The target is the DUF7344 domain-containing protein from Halorussus marinus, and the binder is a nanobody.

Target sequence: MPEYALADERADDVSAAFELLSSARRRGVLYAADRGTETSVEALAERIATWLGDPDASTVALSLRHTHLPKLADAGVVEYDSERGTVELTDGVSDLEPYLASISDSDAGRTSGRRASELNA

Starting nanobody sequence: QVQLQESGGGLVQAGGSLRLSCAASERISGFLAMGWFRQAPGREREFLAQITTRSGSTYYAESVKDRTTISRDNAKNTVYLEMNNLNADDTGIYFCAAAKKLLPTSAEEYAYWGQGTQVTVSS

In silico complex, binder last:
């Protein structure tokens, strides 16, 4: 991997954002979780499984607990309480907004506008 | 506890403009997004515009994007909707909404709703 970006901190931030967002399951957590209210890992897994067409939400939940939520928490974009099995978005998620905006249309298959009647709930 | 109150509705002439306000009882920075919807008689509630509360990024329904502007004033805890070149199809109840989700894609992802303000466009 080349390391000749002169704005190292900005280039590192971009690389970290893309790595963090490289998983549909991690993006699913960011779409489905709330700021200021806890959401259970099980609720997140059910929503992600439905979105991705995966009939096995329990396998999704295991991957969230063991891989994805620790990674999101380490990046400071969620608070993950592994003992209670709950997740909450932090203010840090706003740093990912520009990247997610360019991706979320592809995830929903739609334009930059977000519509209940056009995109499904 | 969160309350949203729309104002600025009423009777407007076709070809005219509207400016709606939505005052929040708490700081709008406590949400991730605020949006405007409308509902015409006999139709489903329709998304119009969304603004992210931290970055101020704006998103519009394709059908109205050419004549609609959403904006915010964090100091006043207020979000605005401006819409120009109104026609009879713009008649309906306009709702302000707020979300704790990032980049909501449906009305169900908006947790808080105002009671709505009637806009009637006459010819």
């Amino acid at each position: 991997m080349p390391e000749y970006a002169l704005a190292d901190e900005r280039a590192d931030d971009v690389s970290a954002a893309f790595e963090l967002l490289s998983s549909a399951r991690r993006r699913g957590v960011l779409y489905a979780a709330d700021r200021g209210t806890e959401t259970s890992v099980e609720a997140l897994a059910e929503r992600i499984a439905t979105w991705l067409g995966d009939p096995d939400a329990s396998t999704v939940a295991l991957s969230l607990r063991h891989t994805h939520l620790p990674k999101l928490a380490d990046a400071g974009v969620v608070e993950y309480d592994s003992e209670r099995g709950t997740v909450e978005l932090t203010d840090g998620v706003s740093d990912l907004e520009p990247y997610l905006a360019s991706i979320s249309d592809s995830d929903a298959g739609r334009t930059s506008g977000r519509r209940a009647s056009e995109l499904n709930a | 506890q969160v309350q949203l109150q729309e104002s600025g509705g009423g009777l407007v002439q076709a070809g005219g403009s509207l400016r709606l306000s939505c005052a929040a009882s708490e700081r709008i920075s406590g949400f991730l997004a605020m949006g405007w919807f409308r509902q015409a008689p006999g139709r489903e509630r329709e998304f119009l515009a969304q603004i992210t509360t931290r970055s101020g990024s704006t998103y519009y329904a394709e059908s109205v994007k050419d004549r609609t502007t959403i904006s915010r004033d964090n100091a006043k805890n207020t979000v605005y909707l401006e819409m120009n070149n109104l026609n009879a199809d713009d008649t309906g109840i306009y709702f302000c909404a707020a979300a704790k989700k990032l980049l909501p894609t449906s009305a169900e992802e908006y947790a808080y709703w105002g009671q709505g303000t009637q806009v009637t466009v006459s010819s």

Whether a substitution strengthens, weakens or preserves binding was judged by computation, and the structures are computed models too, so nothing here was measured. Residues are numbered sequentially along each chain.

The first round made two substitutions in the nanobody, L32N in CDR1 and S57Y in CDR2. With both in place, the binder was predicted to underperform the starting design by a wide margin, so the start remained the best design so far. L32 had rested against the target's R35 and V93, while S57 only grazed the target's E97. The model could not settle on a placement for the variant. One plausible reason is that polar asparagine is a poor replacement for a greasy leucine beside V93, but the pair was never separated.

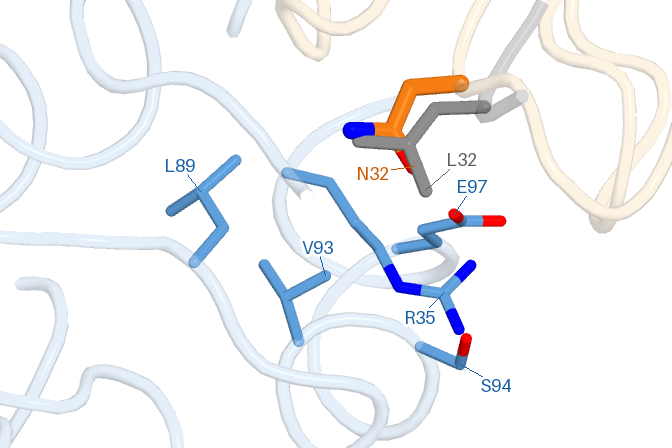
Close-up of L32N, with the old side chain in gray, the new one in orange and the target's R35, L89, V93, S94 and E97 in blue. Here and below, any dashes link polar atoms that lie close in one sampled model; some don't hold up in repeat predictions, and the text doesn't count them.

The second round changed one CDR1 residue, S29K. With it applied, binding to the target was presumably much reduced, and the start was kept. In the starting design, the backbone of S29 hydrogen-bonds to the target's R35. With lysine there, the model found no reliable docking arrangement. Lysine and arginine are both positively charged, so repulsion between them may have contributed.

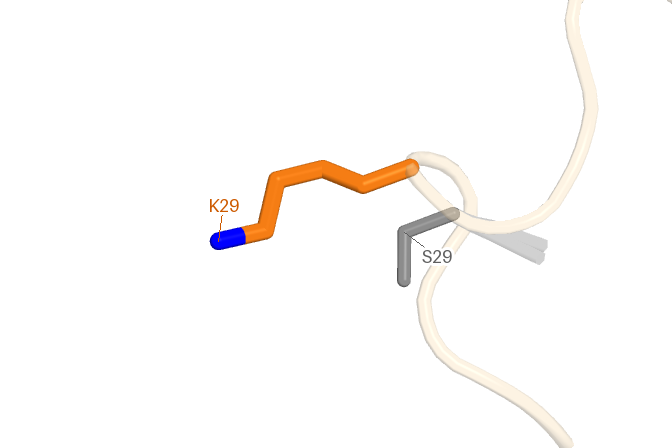
Close-up of S29K, where no target residue is close enough to be drawn.

Round three paired two CDR3 substitutions, L103Q and S106E. Their combined effect on the target was a probable impairment, and a large one, so neither was kept. L103 had sat against the target's L100 and A101, a nonpolar patch, whereas S106 had no lasting contact. The variant's predicted pose was too uncertain to read. Polar glutamine probably suits L100 and A101 less well than leucine, though S106E may have added to the damage.

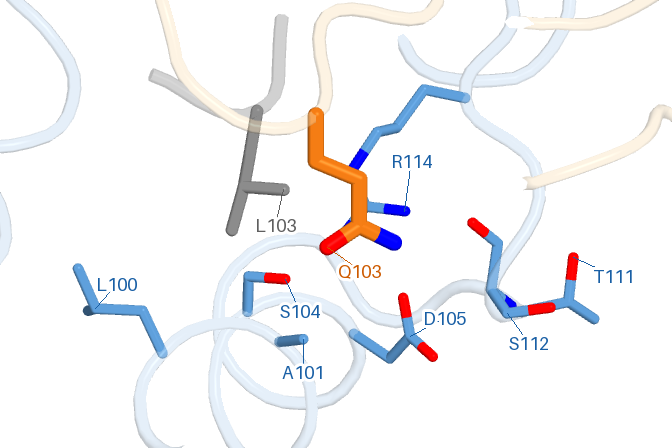
Close-up of L103Q laid onto the earlier design's pose, with the target's L100, A101, S104, D105, T111, S112 and R114.

In round four, G30M in CDR1 was combined with L102Y in CDR3. The predicted grip of this variant on the target loosened severely, leaving the start as the best design so far. G30 had made only slight contact with the target's R35, and L102 had nestled against E97 and L100. No trustworthy pose emerged for the double variant. The methionine adds a whole side chain where there was none, and the tyrosine brings a polar hydroxyl to a greasy contact. Either could be at fault, and the round cannot say which.

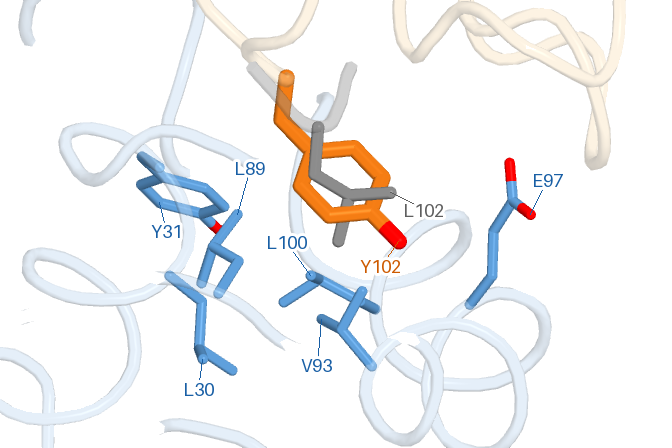
Close-up of L102Y, with the target's L30, Y31, L89, V93, E97 and L100.

Round five brought L32K in CDR1 together with S55N in CDR2. With these in place, the binder was expected to fall far short of the best design so far, and both were dropped. L32 had been in contact with the target's R35 and V93, and the side chain of S55 had hydrogen-bonded to E97. Neither contact could be traced in the variant, whose placement was unresolved. A lysine at position 32 would put positive charge near the positive R35, a likely problem, but S55N was changed at the same time.

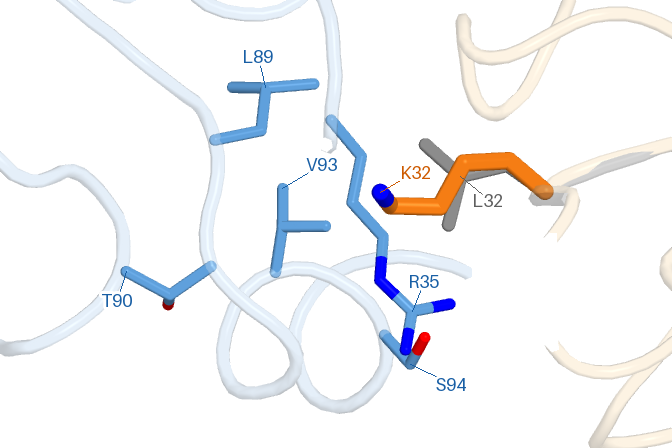
Close-up of L32K laid onto the earlier design's pose, with the target's R35, L89, T90, V93 and S94.

Round six tested F31W, a single CDR1 substitution. With it applied, binding to the target was presumably reduced, so F31 stayed. The phenylalanine had only brushed the target's R35, and the tryptophan held no lasting contact at all. The whole pose shifted, and the hydrogen bond from the binder's T52 to the target's E97 disappeared. The larger tryptophan may have nudged the nanobody out of position.

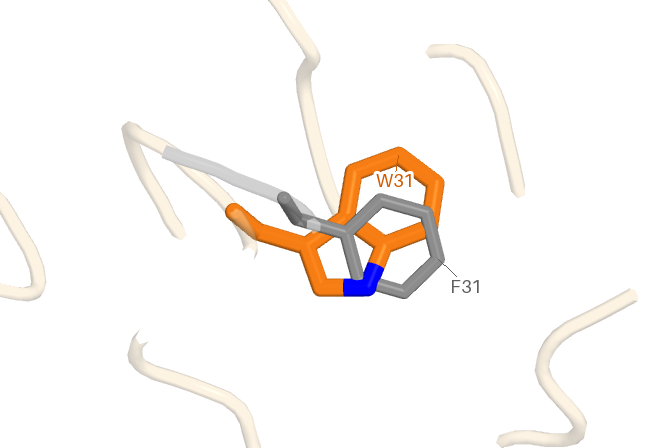
Close-up of F31W, where no target residue is close enough to be drawn.

Round seven replaced a CDR3 lysine with K101I. On the target, this was a probable impairment, again a large one, and K101 was retained. That lysine had done a lot: its side chain hydrogen-bonded to the backbone of the target's A32 and formed a salt bridge with D34, despite having the like-charged R47 nearby. With isoleucine, the model had no firm idea of the pose. Isoleucine has no charge to offer D34, which probably explains much of the loss.

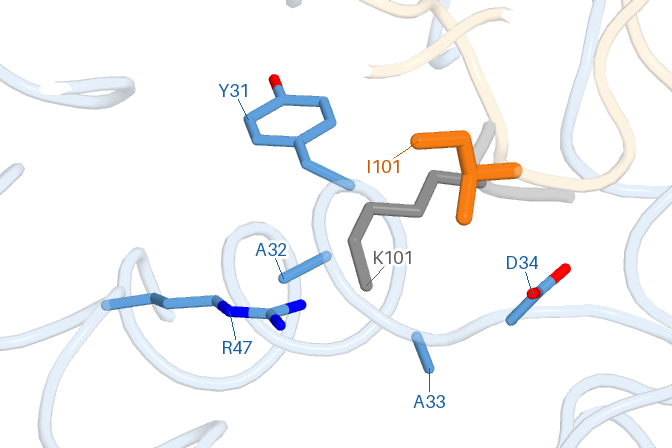
Close-up of K101I, with the target's Y31, A32, A33, D34 and R47.

Round eight made two CDR2 substitutions, R54G and S57V. The predicted grip of the variant on the target tightened, and both changes were carried forward into a new best design so far. R54 had rested on the target's S94, and G54 touched S94 and E97 only lightly. V57, by contrast, settled against E97 and P98, where serine had made only glancing contact with E97. The neighboring S55 also gained a hydrogen bond to the backbone of S94 and contacts with E97 and P98. Nonpolar valine is a natural partner for proline, but the two substitutions share the credit.

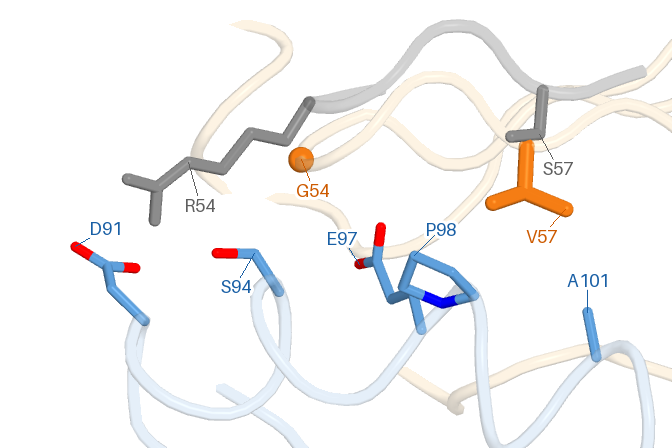
Close-up of R54G and S57V, with the target's D91, S94, E97, P98 and A101.

Round nine combined L32R in CDR1 with T105I in CDR3. With both in place, the binder was predicted to underperform the best design so far by a wide margin, and neither was kept. L32 had been leaning on the target's R35, while T105 had made only faint contact with R115, E118 and L119. The variant could not be docked with any confidence. Arginine at position 32 would face another arginine, so charge repulsion is a reasonable suspect, with T105I's share unknown.

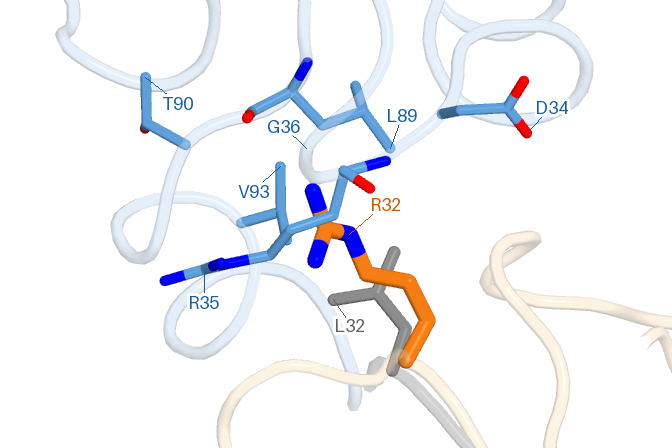
Close-up of L32R laid onto the earlier design's pose, with the target's D34, R35, G36, L89, T90 and V93.

Round ten returned to the CDR3 lysine with K101L. With it applied, binding to the target was presumably reduced, so the lysine stayed. The hydrogen bond to the backbone of A32 and the salt bridge with D34 both vanished, leaving only light contact with the target's Y31, A32, A33 and D34. The binder's F47 also lost its contact with L119. As with isoleucine, an uncharged side chain cannot replace the lysine's attraction to D34.

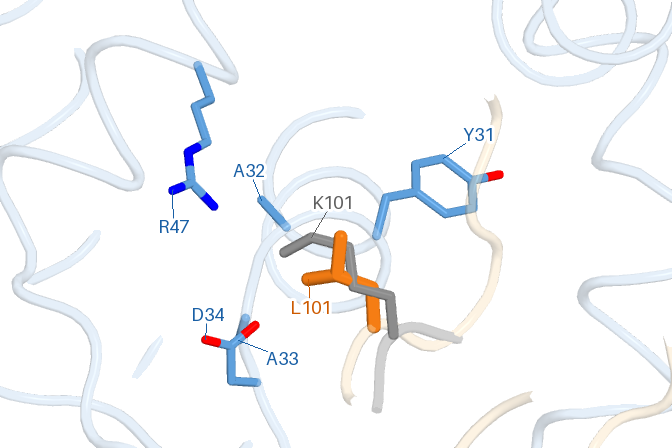
Close-up of K101L, with the target's Y31, A32, A33, D34 and R47.

Round eleven joined T52G in CDR2 with K100R in CDR3. Together they were a probable improvement on the target, and both were carried forward. On paper this is puzzling. T52 had hydrogen-bonded to the target's E97, and G52 barely reached it. R100 kept the backbone pairing and side-chain contact with R35 that K100 had. The pose shifted, bringing L103 against E97 but costing S55 two hydrogen bonds and F47 its contact with L119. The contacts do not explain the gain, nor do they show which substitution mattered.

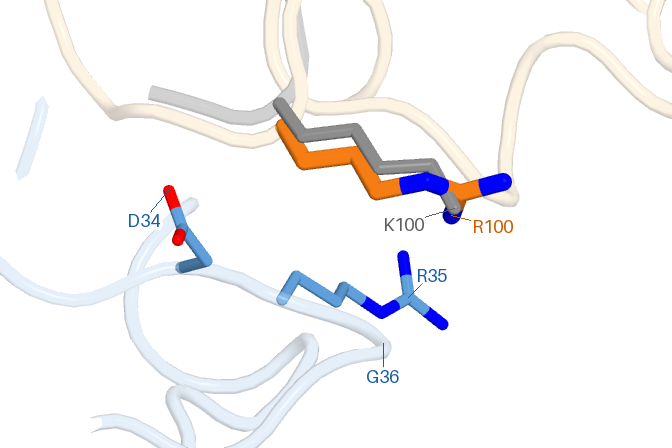
Close-up of K100R, with the target's D34, R35 and G36.

Round twelve placed a negative charge in CDR1 with S29E. The predicted grip of the variant on the target neither tightened nor loosened, so the serine was kept. S29 had touched the target's R35 only lightly by this point, and E29 lightly touched both R35 and D91. Attraction to the positive R35 may have been offset by repulsion from the negative D91.

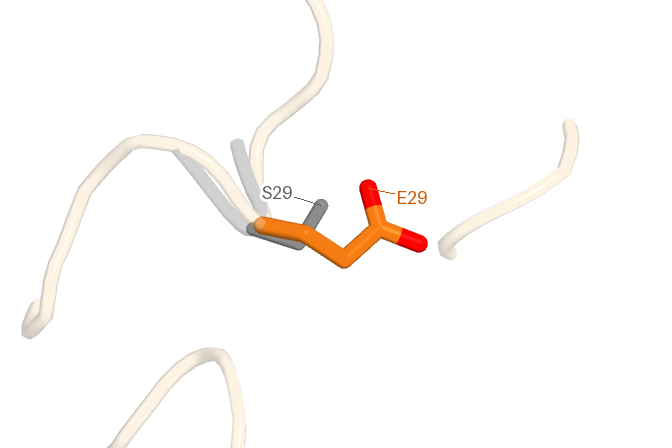
Close-up of S29E, where no target residue is close enough to be drawn.

Round thirteen put a large side chain on the new CDR2 glycine, G52Y. With it in place, the binder was expected to do far worse than the best design so far, and G52 stayed. Y52 did press against the target's E97, but V57 and L103 both lost their contacts with that residue, and L103 also left L100. L102 and L103 picked up contacts with L30, L100 and Y31 in exchange. The tyrosine's bulk probably displaced its neighbors from E97.

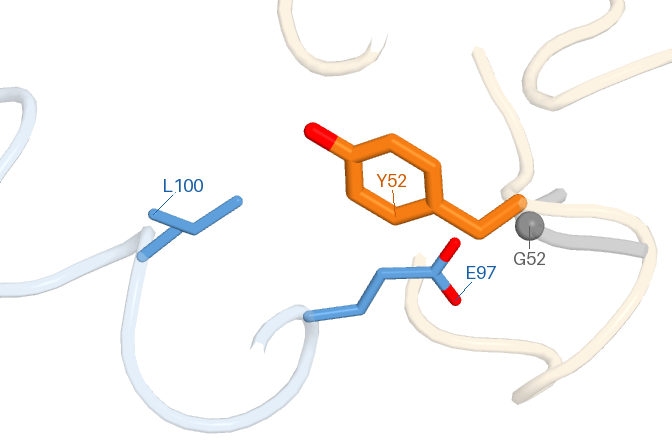
Close-up of G52Y, with the target's E97 and L100.

Round fourteen made two CDR3 substitutions, L103F and T105E. With both applied, binding to the target was presumably reduced, and neither was kept. Yet the modelled contacts grew. F103 held on to E97, L100 and A101, reached Y31, and gained a backbone hydrogen bond to R110. E105 formed a salt bridge with R110 and hydrogen bonds with T111. The contacts offer no explanation for the decline, a reminder that more of them need not mean better predicted binding.

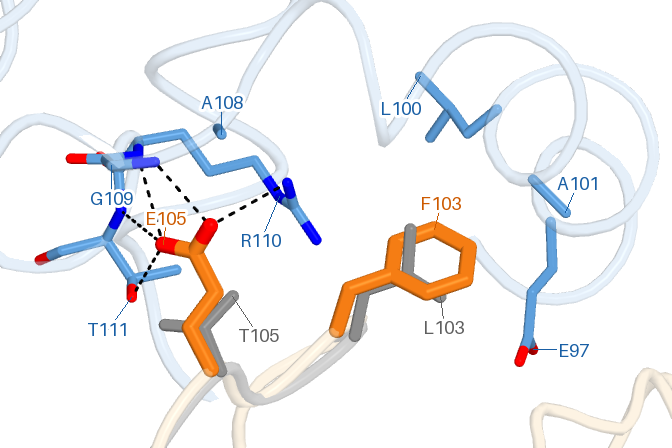
Close-up of L103F and T105E, with the target's E97, L100, A101, A108, G109, R110 and T111.

Round fifteen changed K101F and L103R, both in CDR3. On the target, the pair was a probable impairment of large size, and the best design so far was unchanged. K101 had been bonded to the backbone of A32 and to D34, and L103 had rested against E97, L100 and A101. No dependable pose came out for the variant. Phenylalanine cannot pair with D34's charge, and arginine is a charged replacement beside nonpolar L100 and A101. Both may have hurt.

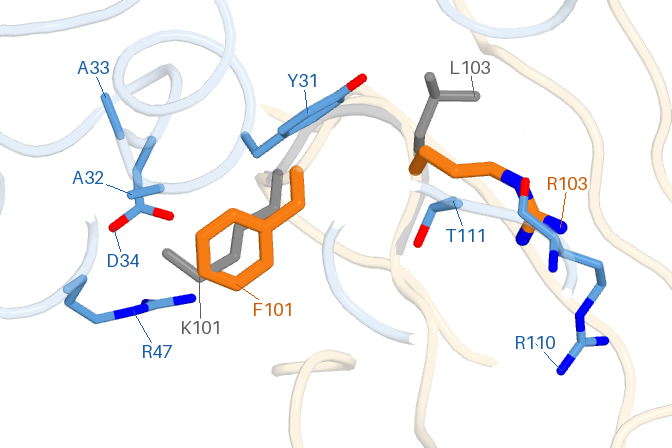
Close-up of K101F and L103R laid onto the earlier design's pose, with the target's Y31, A32, A33, D34, R47, R110 and T111.

Round sixteen made a single CDR3 substitution, L103M. The predicted grip of the variant on the target tightened, and M103 was carried forward. It touched the same three target residues as leucine had: E97, L100 and A101. Elsewhere, S55 came to rest on S94, and Y59 gained a hydrogen bond to E97. Methionine is nonpolar like leucine, so it probably preserves the greasy contact while allowing those small adjustments nearby.

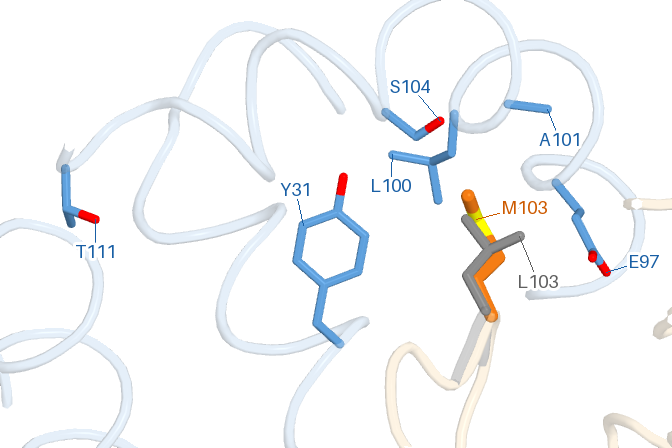
Close-up of L103M, with the target's Y31, E97, L100, A101, S104 and T111.

Round seventeen altered two CDR2 positions, S55P and Y59F. With both in place, the binder was predicted to underperform the best design so far by a wide margin, so S55 and Y59 remained. Each had hydrogen-bonded to the target's E97, S55 also touching S94 and Y59 touching A101. The variant gave no clear pose. Both substitutions remove a hydroxyl group, so losing the polar contacts with E97 is a likely cause, though not one that can be pinned on either alone.

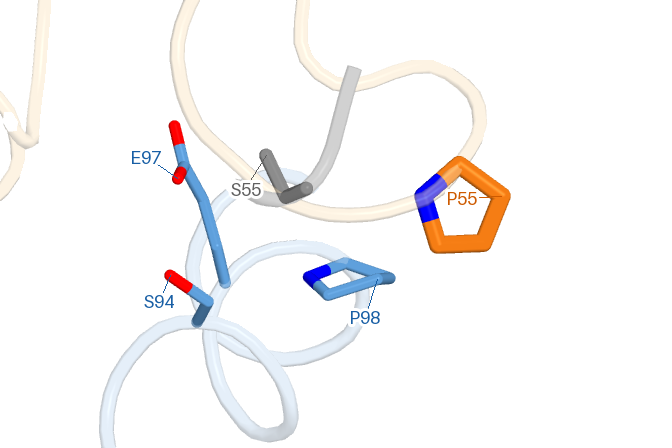
Close-up of S55P laid onto the earlier design's pose, with the target's S94, E97 and P98.

Round eighteen enlarged a CDR3 side chain with L102F. With it applied, binding to the target was presumably maintained, and L102 was kept. Leucine had contacted the target's V93 and E97, while phenylalanine also reached L30, Y31 and L100. But the pose shifted, M103 lost A101, and the binder's E109 lost its salt bridge with R47. Those losses may have cancelled the gains.

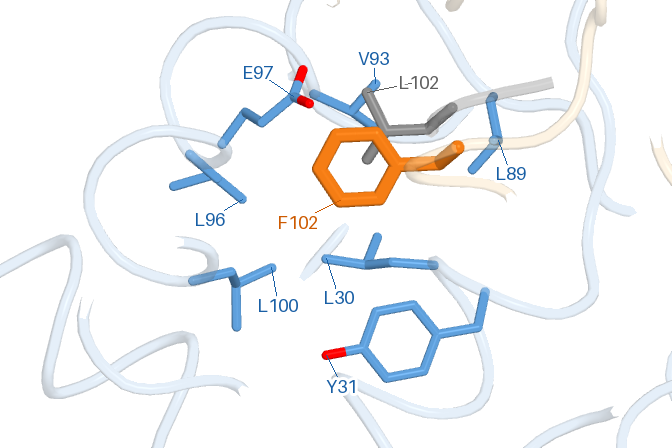
Close-up of L102F, with the target's L30, Y31, L89, V93, L96, E97 and L100.

The overall best is therefore the design that emerged from round sixteen, carrying T52G, R54G, S57V, K100R and L103M. It was predicted to bind far better than the start.

Final nanobody sequence: QVQLQESGGGLVQAGGSLRLSCAASERISGFLAMGWFRQAPGREREFLAQIGTGSGVTYYAESVKDRTTISRDNAKNTVYLEMNNLNADDTGIYFCAAARKLMPTSAEEYAYWGQGTQVTVSS

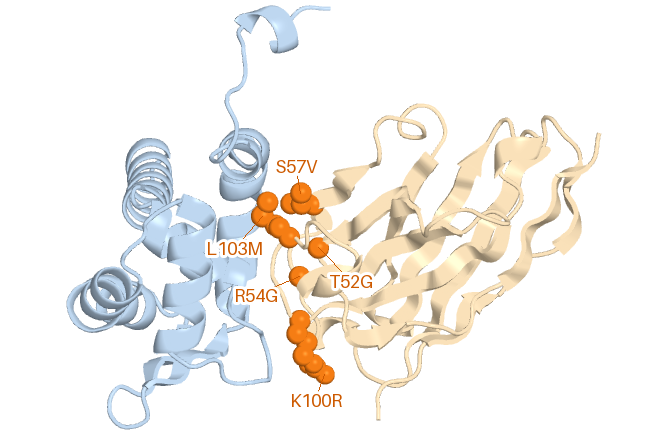
The whole final complex, with the target in pale blue, the binder in pale orange and the side chains that differ from the start as orange spheres.

What does this target want from a binder? The predictions favor a lysine at position 101, where it can reach D34 and the backbone of A32; isoleucine and leucine each did worse alone. They favor nonpolar side chains at 102 and 103, facing V93, E97, L100 and A101. Methionine was the best tried at 103, and leucine and phenylalanine were level at 102. Position 32 also appears to want a nonpolar residue beside R35, L89 and V93, since asparagine, lysine and arginine all fell far behind, though each came with a second change.

In CDR2, E97 is the hub. Hydroxyls at 55 and 59 seem worth keeping, valine at 57 looks useful against P98, and glycine at 52 should not give way to tyrosine. The gains that arrived with G52, G54, V57 and R100 came in pairs, so their separate worth is unproven. E109's salt bridge with R47 is part of the final model, but position 109 was never varied. Above all, the predictions advise against adding positive charge near R35, as lysine at 29 showed on its own, and against bulk at 31, where tryptophan did worse.